The patch of the DUF4440 domain-containing protein from Rhodospirillaceae bacterium that this antibody covers is built from a helix, the loops beside it and the edges of a few strands. Every structure here is a computed model, and the direction of each binding change is likewise a computational prediction that no measurement has confirmed.

Target sequence: MSERDAVLFCNDAFYAAFAGRDVDAMESLWAKVDDVSVIHPGWEPLFGRDAVIESWVGILSNENSPAIECRAARAVVRGESATVVCFEEIEGNFLVATNLFVKQDGAWRMTHHQAAPTSGRPSPEDQDQPPSIN

The helix presents acidic Glu54, with Ala51 and Val57 close by, and Trp56 and Ile59 further along. The loop before it brings His40, Pro41, Gly42 and Trp43, and the loop after it brings polar Asn62 and Asn64. The patch is therefore greasy in places, with one prominent negative charge and a polar rim.

The starting binder is an antibody Fv, numbered sequentially along each chain.

Starting design, heavy then light chain: VH: EVKLVESGGGLVAPGGSLKLSCAASGFTFKRSAMSWVRQTPEKRLEWVAYISHGGYLIYYPDTVKGRFTISRDNAKNTLYLQMSSLKSEDTAIYYCIRQDFDKSYWGQGTTLTVSS VL: DVLMTQTPLSLPVSLGDQASISCRSSQTLFPFYGMLLLEWYLQKPGQSPKLLIYRASNRFSGVPDRFSGSGSGTDFTLKISRVEAEDLGVYYCFQHTQFPATFGGGTKLEIK

This is the structural model for those sequences.
């Protein structure tokens, strides 16, 4: 498994934890360091592992959390750091996300999540194809 | 059934201080974000404080920032609002709110009057 | 800050009429992880505000189906298909997609 594939697997696990309302899985996906952060749409940035995990506990404890599907994910690996950019589909609407990872004890762990509104959307063909290398 | 009961309102001189309390029941308080919202005599509704379930995330609007402090005691299922440097503009009914991402639950309110 | 502007300020109706109340935001309200956090409240005299509609279009438990909410972006609407006497009072919209969370100025529904 390439490092790019390992990062994309971790990125998929993040969206699976979100969709499943799996607080324990979400907490395990985030790096065990204090220099993590998250930017939720419309909120100020959150810094520190306690604040980040607390925000996910609140969001995932909502019984009406909609399913989020990650679409057209592209990973770039630079040593022991990685960036994934993807679309997030929610009931036919899209956000764009940036997810940052570091390799920690041989496993990729999330250090940053940011989602923002977009007018763009992936094409159906882009969702089933490997990322373009340009 | 979600139940929120505010207390601690009263009459205070300008520049004074007062602490409001809200007793919560009928839900898992330690897993819920909470807010305070006030309604002025002109019937305008204003959000004045938010606290996350663990207390790591706290927000205020500029109108009260530095004067109001929201806090919670998860062992006692109680939300607090400490108010200081009170102004006549702070006169309002203050509501305790369980503010979930998809719903909001309101108490019955407690009245603060700031008058000389 | 997101300004929420309600129109009309006062809406006189006859019982049985359809009523429509508008709420417009100064900025686009984007869904928070698929949840458009826009609510409608009714406040009757001497009572606290009561939730009618959450997530722009979902009726709260016990709210009659004559109430409906709709809208996205900057334009949101509450409709009452047949006004009853128990529907009279002041209606507020509320957004909490962005801090600071903000309310509309209110719309009084009253008998003409």

In its model, the CDR-H2 loop of the heavy chain lies along the helix around target Glu54, while heavy CDR-H3 reaches Trp43, Ile59 and Asn64. The light chain places Phe32 and Tyr33 of CDR-L1 against the greasy part of the patch. This design is the first incumbent.

### Mutant 1: light Y33R

The replacement is Y33R in light CDR-L1, and predicted binding is weaker. In the incumbent, light Tyr33 packs against target Phe18, His40, Pro41, Trp56, Ile59 and Ile68, and hydrogen-bonds to His40 and His113. The arginine has no reliably modelled position, so its contacts can't be compared. A likely reason is that a charged, flexible chain suits these largely greasy surroundings less well than an aromatic ring. The incumbent stays.

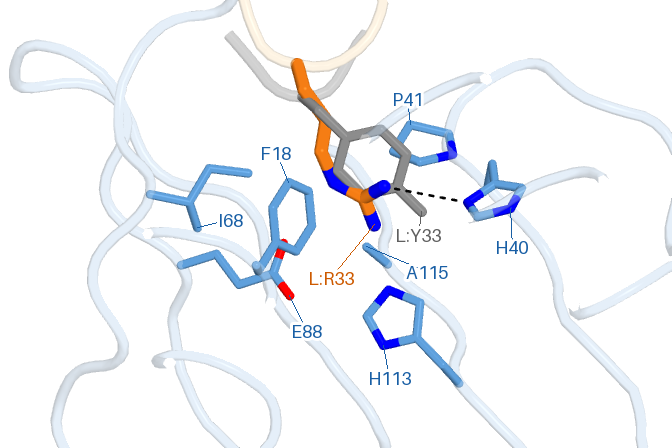
Light Y33R, with the old side chain in gray, the new one in orange and target residues Phe18, His40, Pro41, Ile68, Glu88, His113 and Ala115 in blue. Only one of the repeated predictions is pictured each time, with dashes for its possible hydrogen bonds; the discussion ignores those that don't recur across predictions.

### Mutant 2: heavy L57Y/D102S with light F30Y

Three replacements arrive together: L57Y in heavy CDR-H2, D102S in heavy CDR-H3 and F30Y in light CDR-L1. Predicted binding is weaker for the set. Before the change, heavy Leu57 packs on target Leu46, heavy Asp102 touches Asn62 and hydrogen-bonds to Asn64, and light Phe30 rests on Pro117. None of the new side chains is placed with confidence. Two of the three swaps add a polar hydroxyl at a greasy contact, which may contribute, but nothing here separates their effects. The incumbent is unchanged.

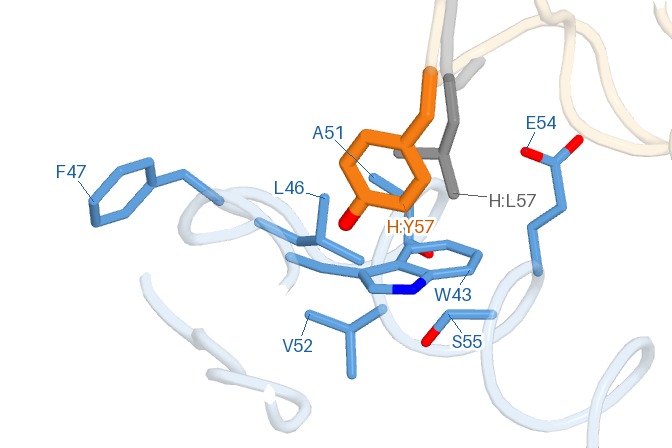
Heavy L57Y laid onto the earlier design's pose, near target Trp43, Leu46, Phe47, Ala51, Val52, Glu54 and Ser55.

### Mutant 3: heavy G54R

Here heavy Gly54, in CDR-H2, becomes arginine, and predicted binding is stronger. The backbone of residue 54 hydrogen-bonds to target Glu54 both before and after, while neighbouring heavy Tyr56 loses its packing on Ala51. The listed contacts thus show no new bond to account for the gain. One plausible inference is charge: arginine is positive and sits close to a negative glutamate. The mutant becomes the incumbent, carrying heavy Arg54 forward.

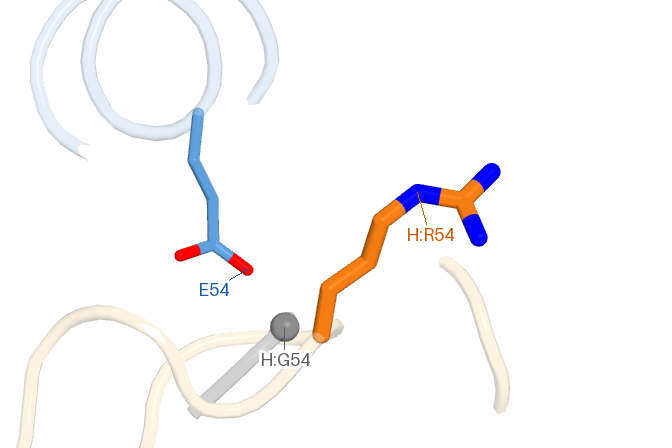
Heavy G54R beside target Glu54.

### Mutant 4: light Y33F

Light Tyr33 is replaced by phenylalanine, and predicted binding is much weaker. The tyrosine packs among target Phe18, His40, Pro41, Trp56, Ile59 and Ile68, and hydrogen-bonds to His40. Phenylalanine keeps the aromatic ring and drops only the hydroxyl, yet the model no longer settles on a clear position for it. The loss suggests that the hydroxyl matters in this pocket, probably through that hydrogen bond. The incumbent stays.

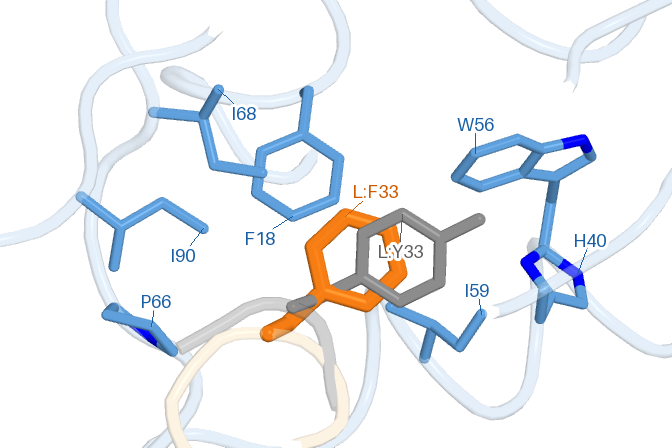
Light Y33F among target Phe18, His40, Trp56, Ile59, Pro66, Ile68 and Ile90.

### Mutant 5: heavy R54G with light F30L/N58D

This mutant returns heavy Arg54 to glycine and adds F30L in light CDR-L1 and N58D in light CDR-L2. Predicted binding is much weaker. Arg54 has its backbone hydrogen bond to target Glu54, light Phe30 packs on Pro117, and light Asn58 has no steady contact with the target. The new residues are not modelled reliably. Losing the positive charge near Glu54 fits the earlier gain from G54R, but the two light-chain changes could also contribute, so the size of the drop can't be assigned to any one of them. The incumbent keeps Arg54.

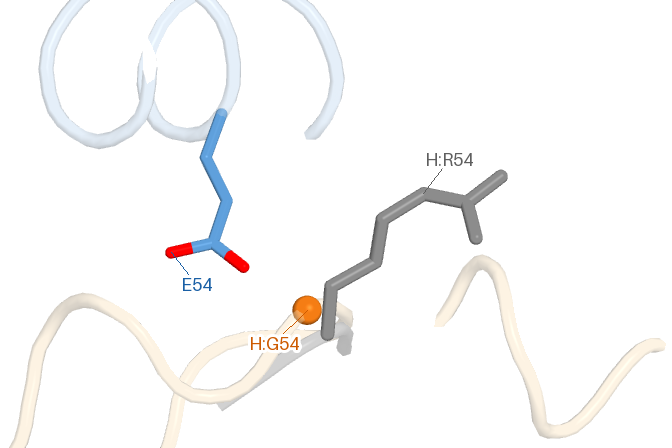
Heavy R54G beside target Glu54.

### Mutant 6: heavy S52N

Heavy Ser52, at the start of the CDR-H2 contact, becomes asparagine, and predicted binding is much weaker. The serine both packs on target Glu54 and hydrogen-bonds to it; the asparagine has no dependable placement. Since asparagine is also polar, its greater bulk in a close contact is the likelier problem. The incumbent holds.

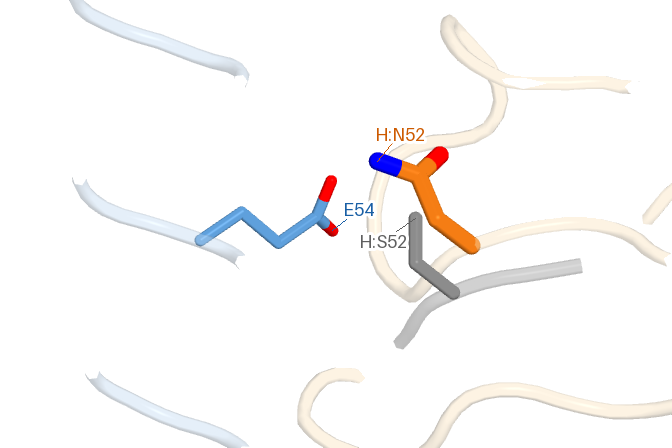
Heavy S52N laid onto the earlier design's pose, beside target Glu54.

### Mutant 7: heavy D102Y

The replacement puts tyrosine at heavy Asp102 in CDR-H3, and the prediction is for much weaker binding. Asp102 hydrogen-bonds to target Asn64 on the polar rim, and no trustworthy contact is seen for the tyrosine. A small, charged side chain has given way to a large aromatic one, which probably fits this polar spot poorly. The incumbent is kept.

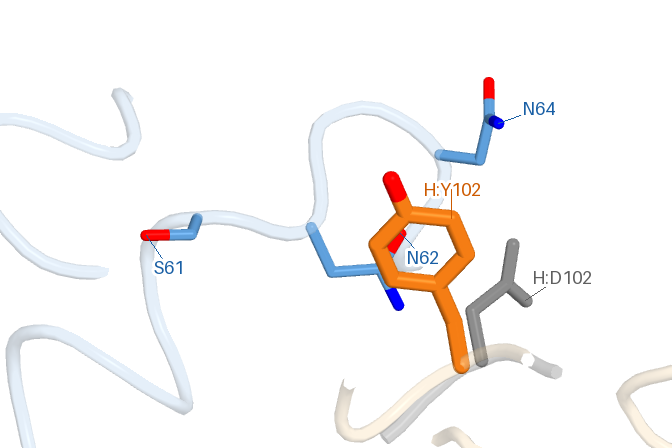
Heavy D102Y near target Ser61, Asn62 and Asn64.

### Mutant 8: heavy L57F with light F32V/Y33N

Heavy Leu57 becomes phenylalanine, while light Phe32 and Tyr33 become valine and asparagine. Together they make predicted binding much weaker. In the incumbent, heavy Leu57 packs on target Leu46, Ala51 and Ser55; light Phe32 covers His40, Pro41, Trp43 and Ile59; and light Tyr33 fills its pocket and bonds to His40. No replacement has a well-defined pose. The light chain loses two aromatic rings at once, a plausible cause, though the share of each change remains unknown. The incumbent stays.

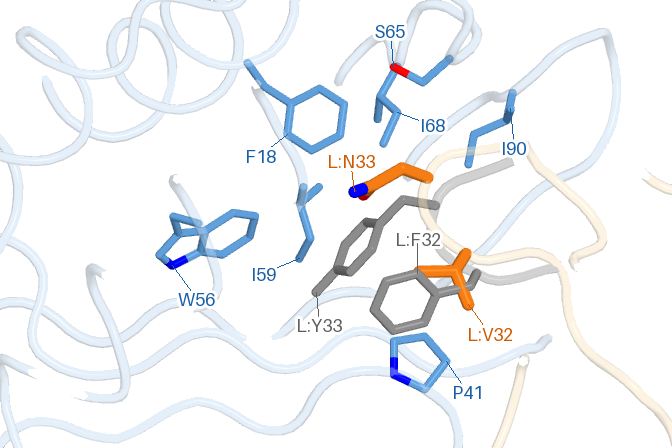
Light Y33N and F32V laid onto the earlier design's pose, near target Phe18, Pro41, Trp56, Ile59, Ser65, Ile68 and Ile90.

### Mutant 9: heavy L57I

Isoleucine replaces heavy Leu57 in CDR-H2, giving stronger predicted binding. The residue packs on target Leu46, Ala51 and Ser55 in both versions, as might be expected of two greasy side chains of equal size. The differences lie nearby: heavy Tyr56 now packs on Ala51, the side chain of heavy Tyr59 bonds to the backbone of Glu44, and light Phe99 pairs backbone to backbone with Gly42. These added contacts may explain the gain, although why this swap brings them is unclear. The mutant becomes the incumbent, with Ile57 carried forward.

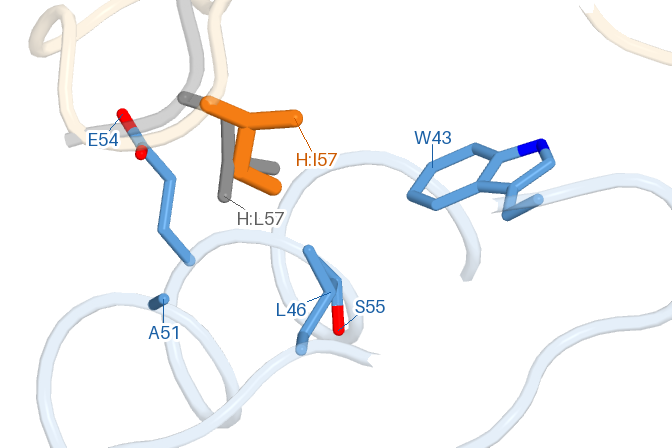
Heavy L57I near target Trp43, Leu46, Ala51, Glu54 and Ser55.

### Mutant 10: light Y33R on the new background

Light Y33R is tested again, now alongside heavy Arg54 and Ile57, and predicted binding is weaker. This time the arginine has a defined position. It still packs on target Phe18, Trp56 and Ile59, hydrogen-bonds to His40 and His113, and forms a salt bridge with Glu88. It gives up the packing on His40, Pro41 and Ile68, and light Phe32 loses its touch on Pro41. The new charge pairing apparently doesn't repay the lost aromatic packing. The incumbent keeps Tyr33.

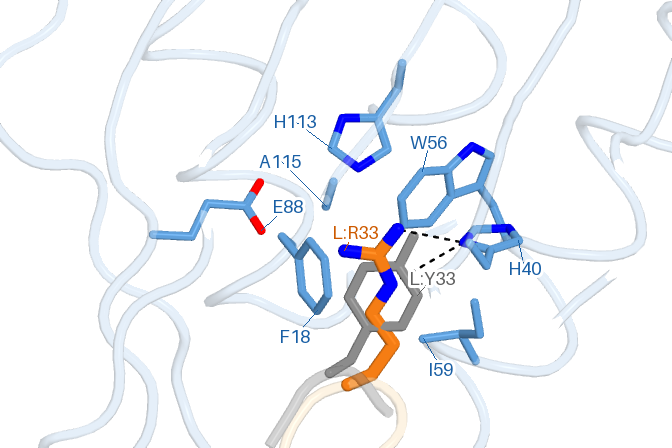
Light Y33R near target Phe18, His40, Trp56, Ile59, Glu88, His113 and Ala115.

### Mutant 11: heavy H53F with light T97L/A101H

Heavy His53 in CDR-H2 becomes phenylalanine, and in light CDR-L3 Thr97 becomes leucine and Ala101 becomes histidine. Predicted binding is stronger for the trio. Heavy residue 53 packs on target Glu54 and Val57 throughout, and its backbone gains a hydrogen bond to Glu54. Light Leu97 only grazes the target, now reaching Trp43 as well as Pro41 and Gly42, and light residue 101 has no steady contact in either form. Elsewhere, heavy Arg54 now packs on Glu54, heavy Ile57 reaches Trp43, and light Arg55 shifts its hydrogen bond from the backbone of Asn64 to its side chain. The heavy-chain change has the clearest contact gain, but no single replacement can claim the result. All three enter the new incumbent.

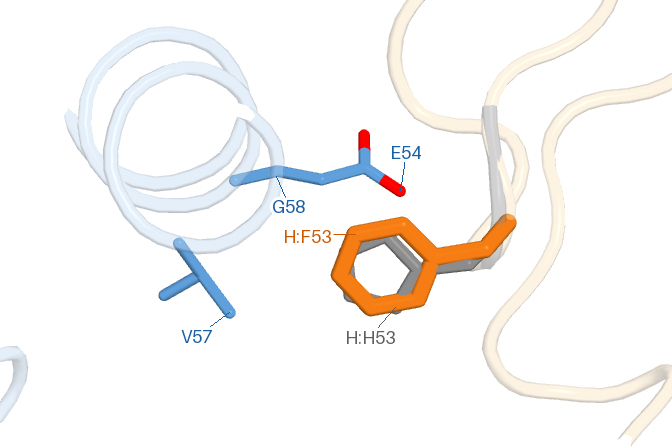
Heavy H53F near target Glu54, Val57 and Gly58.

### Mutant 12: light L97I

Light Leu97 is replaced by isoleucine, and predicted binding is about the same. Both residues make only glancing contact with target Pro41, Gly42 and Trp43. Swapping one greasy side chain for another of equal size at so light a contact would be expected to matter little. The incumbent keeps leucine.

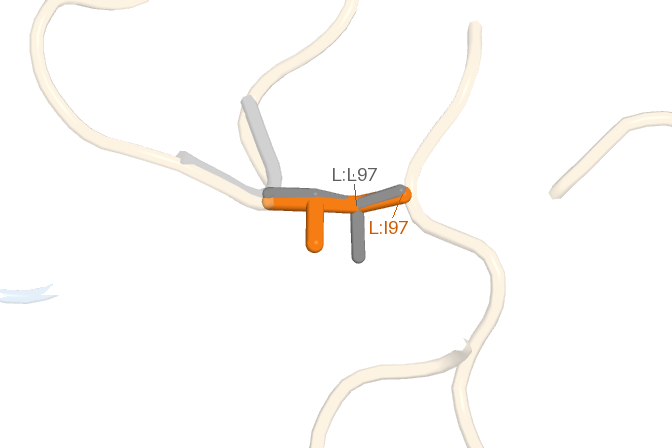
Light L97I, with no target residue close enough to be drawn.

### Mutant 13: heavy F101L

Leucine takes the place of heavy Phe101 in CDR-H3, with predicted binding essentially unchanged. The phenylalanine packs on target Trp43, Gly58, Ile59 and Asn62; the leucine keeps only Ile59. The backbone hydrogen bond to Asn62 survives. The lost packing would suggest a penalty, so the contacts don't explain the level result. Phe101 remains in the incumbent.

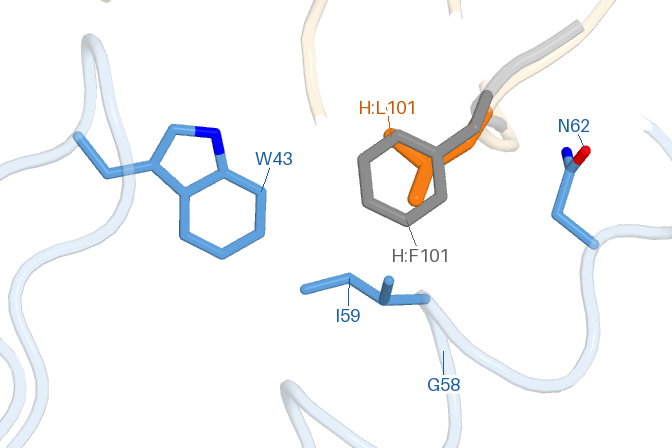
Heavy F101L near target Trp43, Gly58, Ile59 and Asn62.

### Mutant 14: heavy Y56P

Proline replaces heavy Tyr56 in CDR-H2, and predicted binding is weaker. Both residues pack on target Asp50, Ala51 and Glu54, but the tyrosine's backbone hydrogen bond to Glu54 is gone. That loss is the likely reason, since proline's ring limits backbone hydrogen bonding. The incumbent stands.

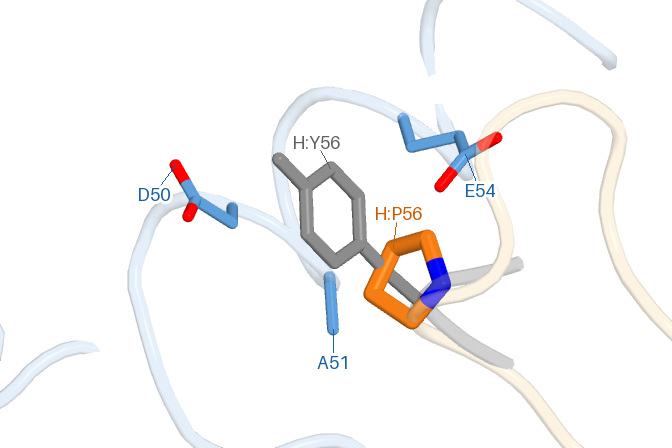
Heavy Y56P near target Asp50, Ala51 and Glu54.

### The final design and what this target wants

The overall best is the incumbent from mutant 11, with heavy H53F/G54R/L57I and light T97L/A101H. Its predicted binding is much stronger than the starting design's, and its modelled interface carries moderate confidence.

Final design, heavy then light chain: VH: EVKLVESGGGLVAPGGSLKLSCAASGFTFKRSAMSWVRQTPEKRLEWVAYISFRGYIIYYPDTVKGRFTISRDNAKNTLYLQMSSLKSEDTAIYYCIRQDFDKSYWGQGTTLTVSS VL: DVLMTQTPLSLPVSLGDQASISCRSSQTLFPFYGMLLLEWYLQKPGQSPKLLIYRASNRFSGVPDRFSGSGSGTDFTLKISRVEAEDLGVYYCFQHLQFPHTFGGGTKLEIK

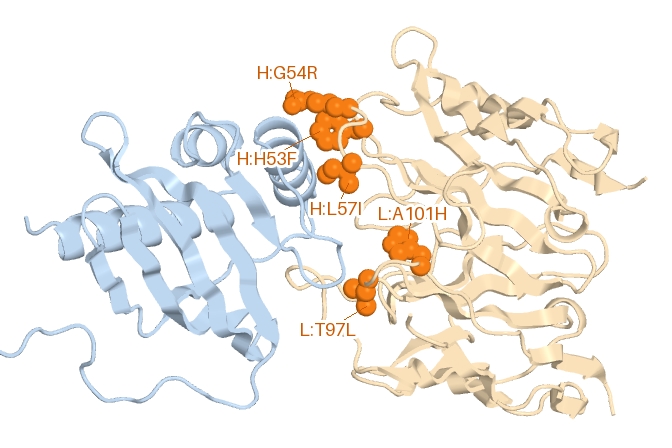
The whole final complex, with the target in pale blue, the binder in pale orange and the side chains that differ from the start as orange spheres.

The predictions favor a heavy CDR-H2 that gathers closely around target Glu54. Position 52 wants small, polar serine, and asparagine is best avoided. Position 54 favors positive arginine over glycine. Position 56 favors tyrosine over proline, which loses a backbone bond. Position 57 wants an aliphatic side chain, isoleucine ahead of leucine; tyrosine and phenylalanine appear only in weaker combinations, so their own effects are unsettled. Phenylalanine at 53 belongs to a stronger trio but is not proven alone.

In heavy CDR-H3, position 101 accepts either phenylalanine or leucine against Ile59. Position 102 favors aspartate facing Asn64. Tyrosine there is predicted to be costly, and serine is tested only in a weaker group.

On the light chain, Tyr33 is the clearest anchor. It seems to need both its ring and its hydroxyl, because phenylalanine and arginine each weaken predicted binding. Phe30 and Phe32 make greasy contacts worth keeping, though their replacements are never tested alone. Position 97, at the edge, takes leucine or isoleucine equally well.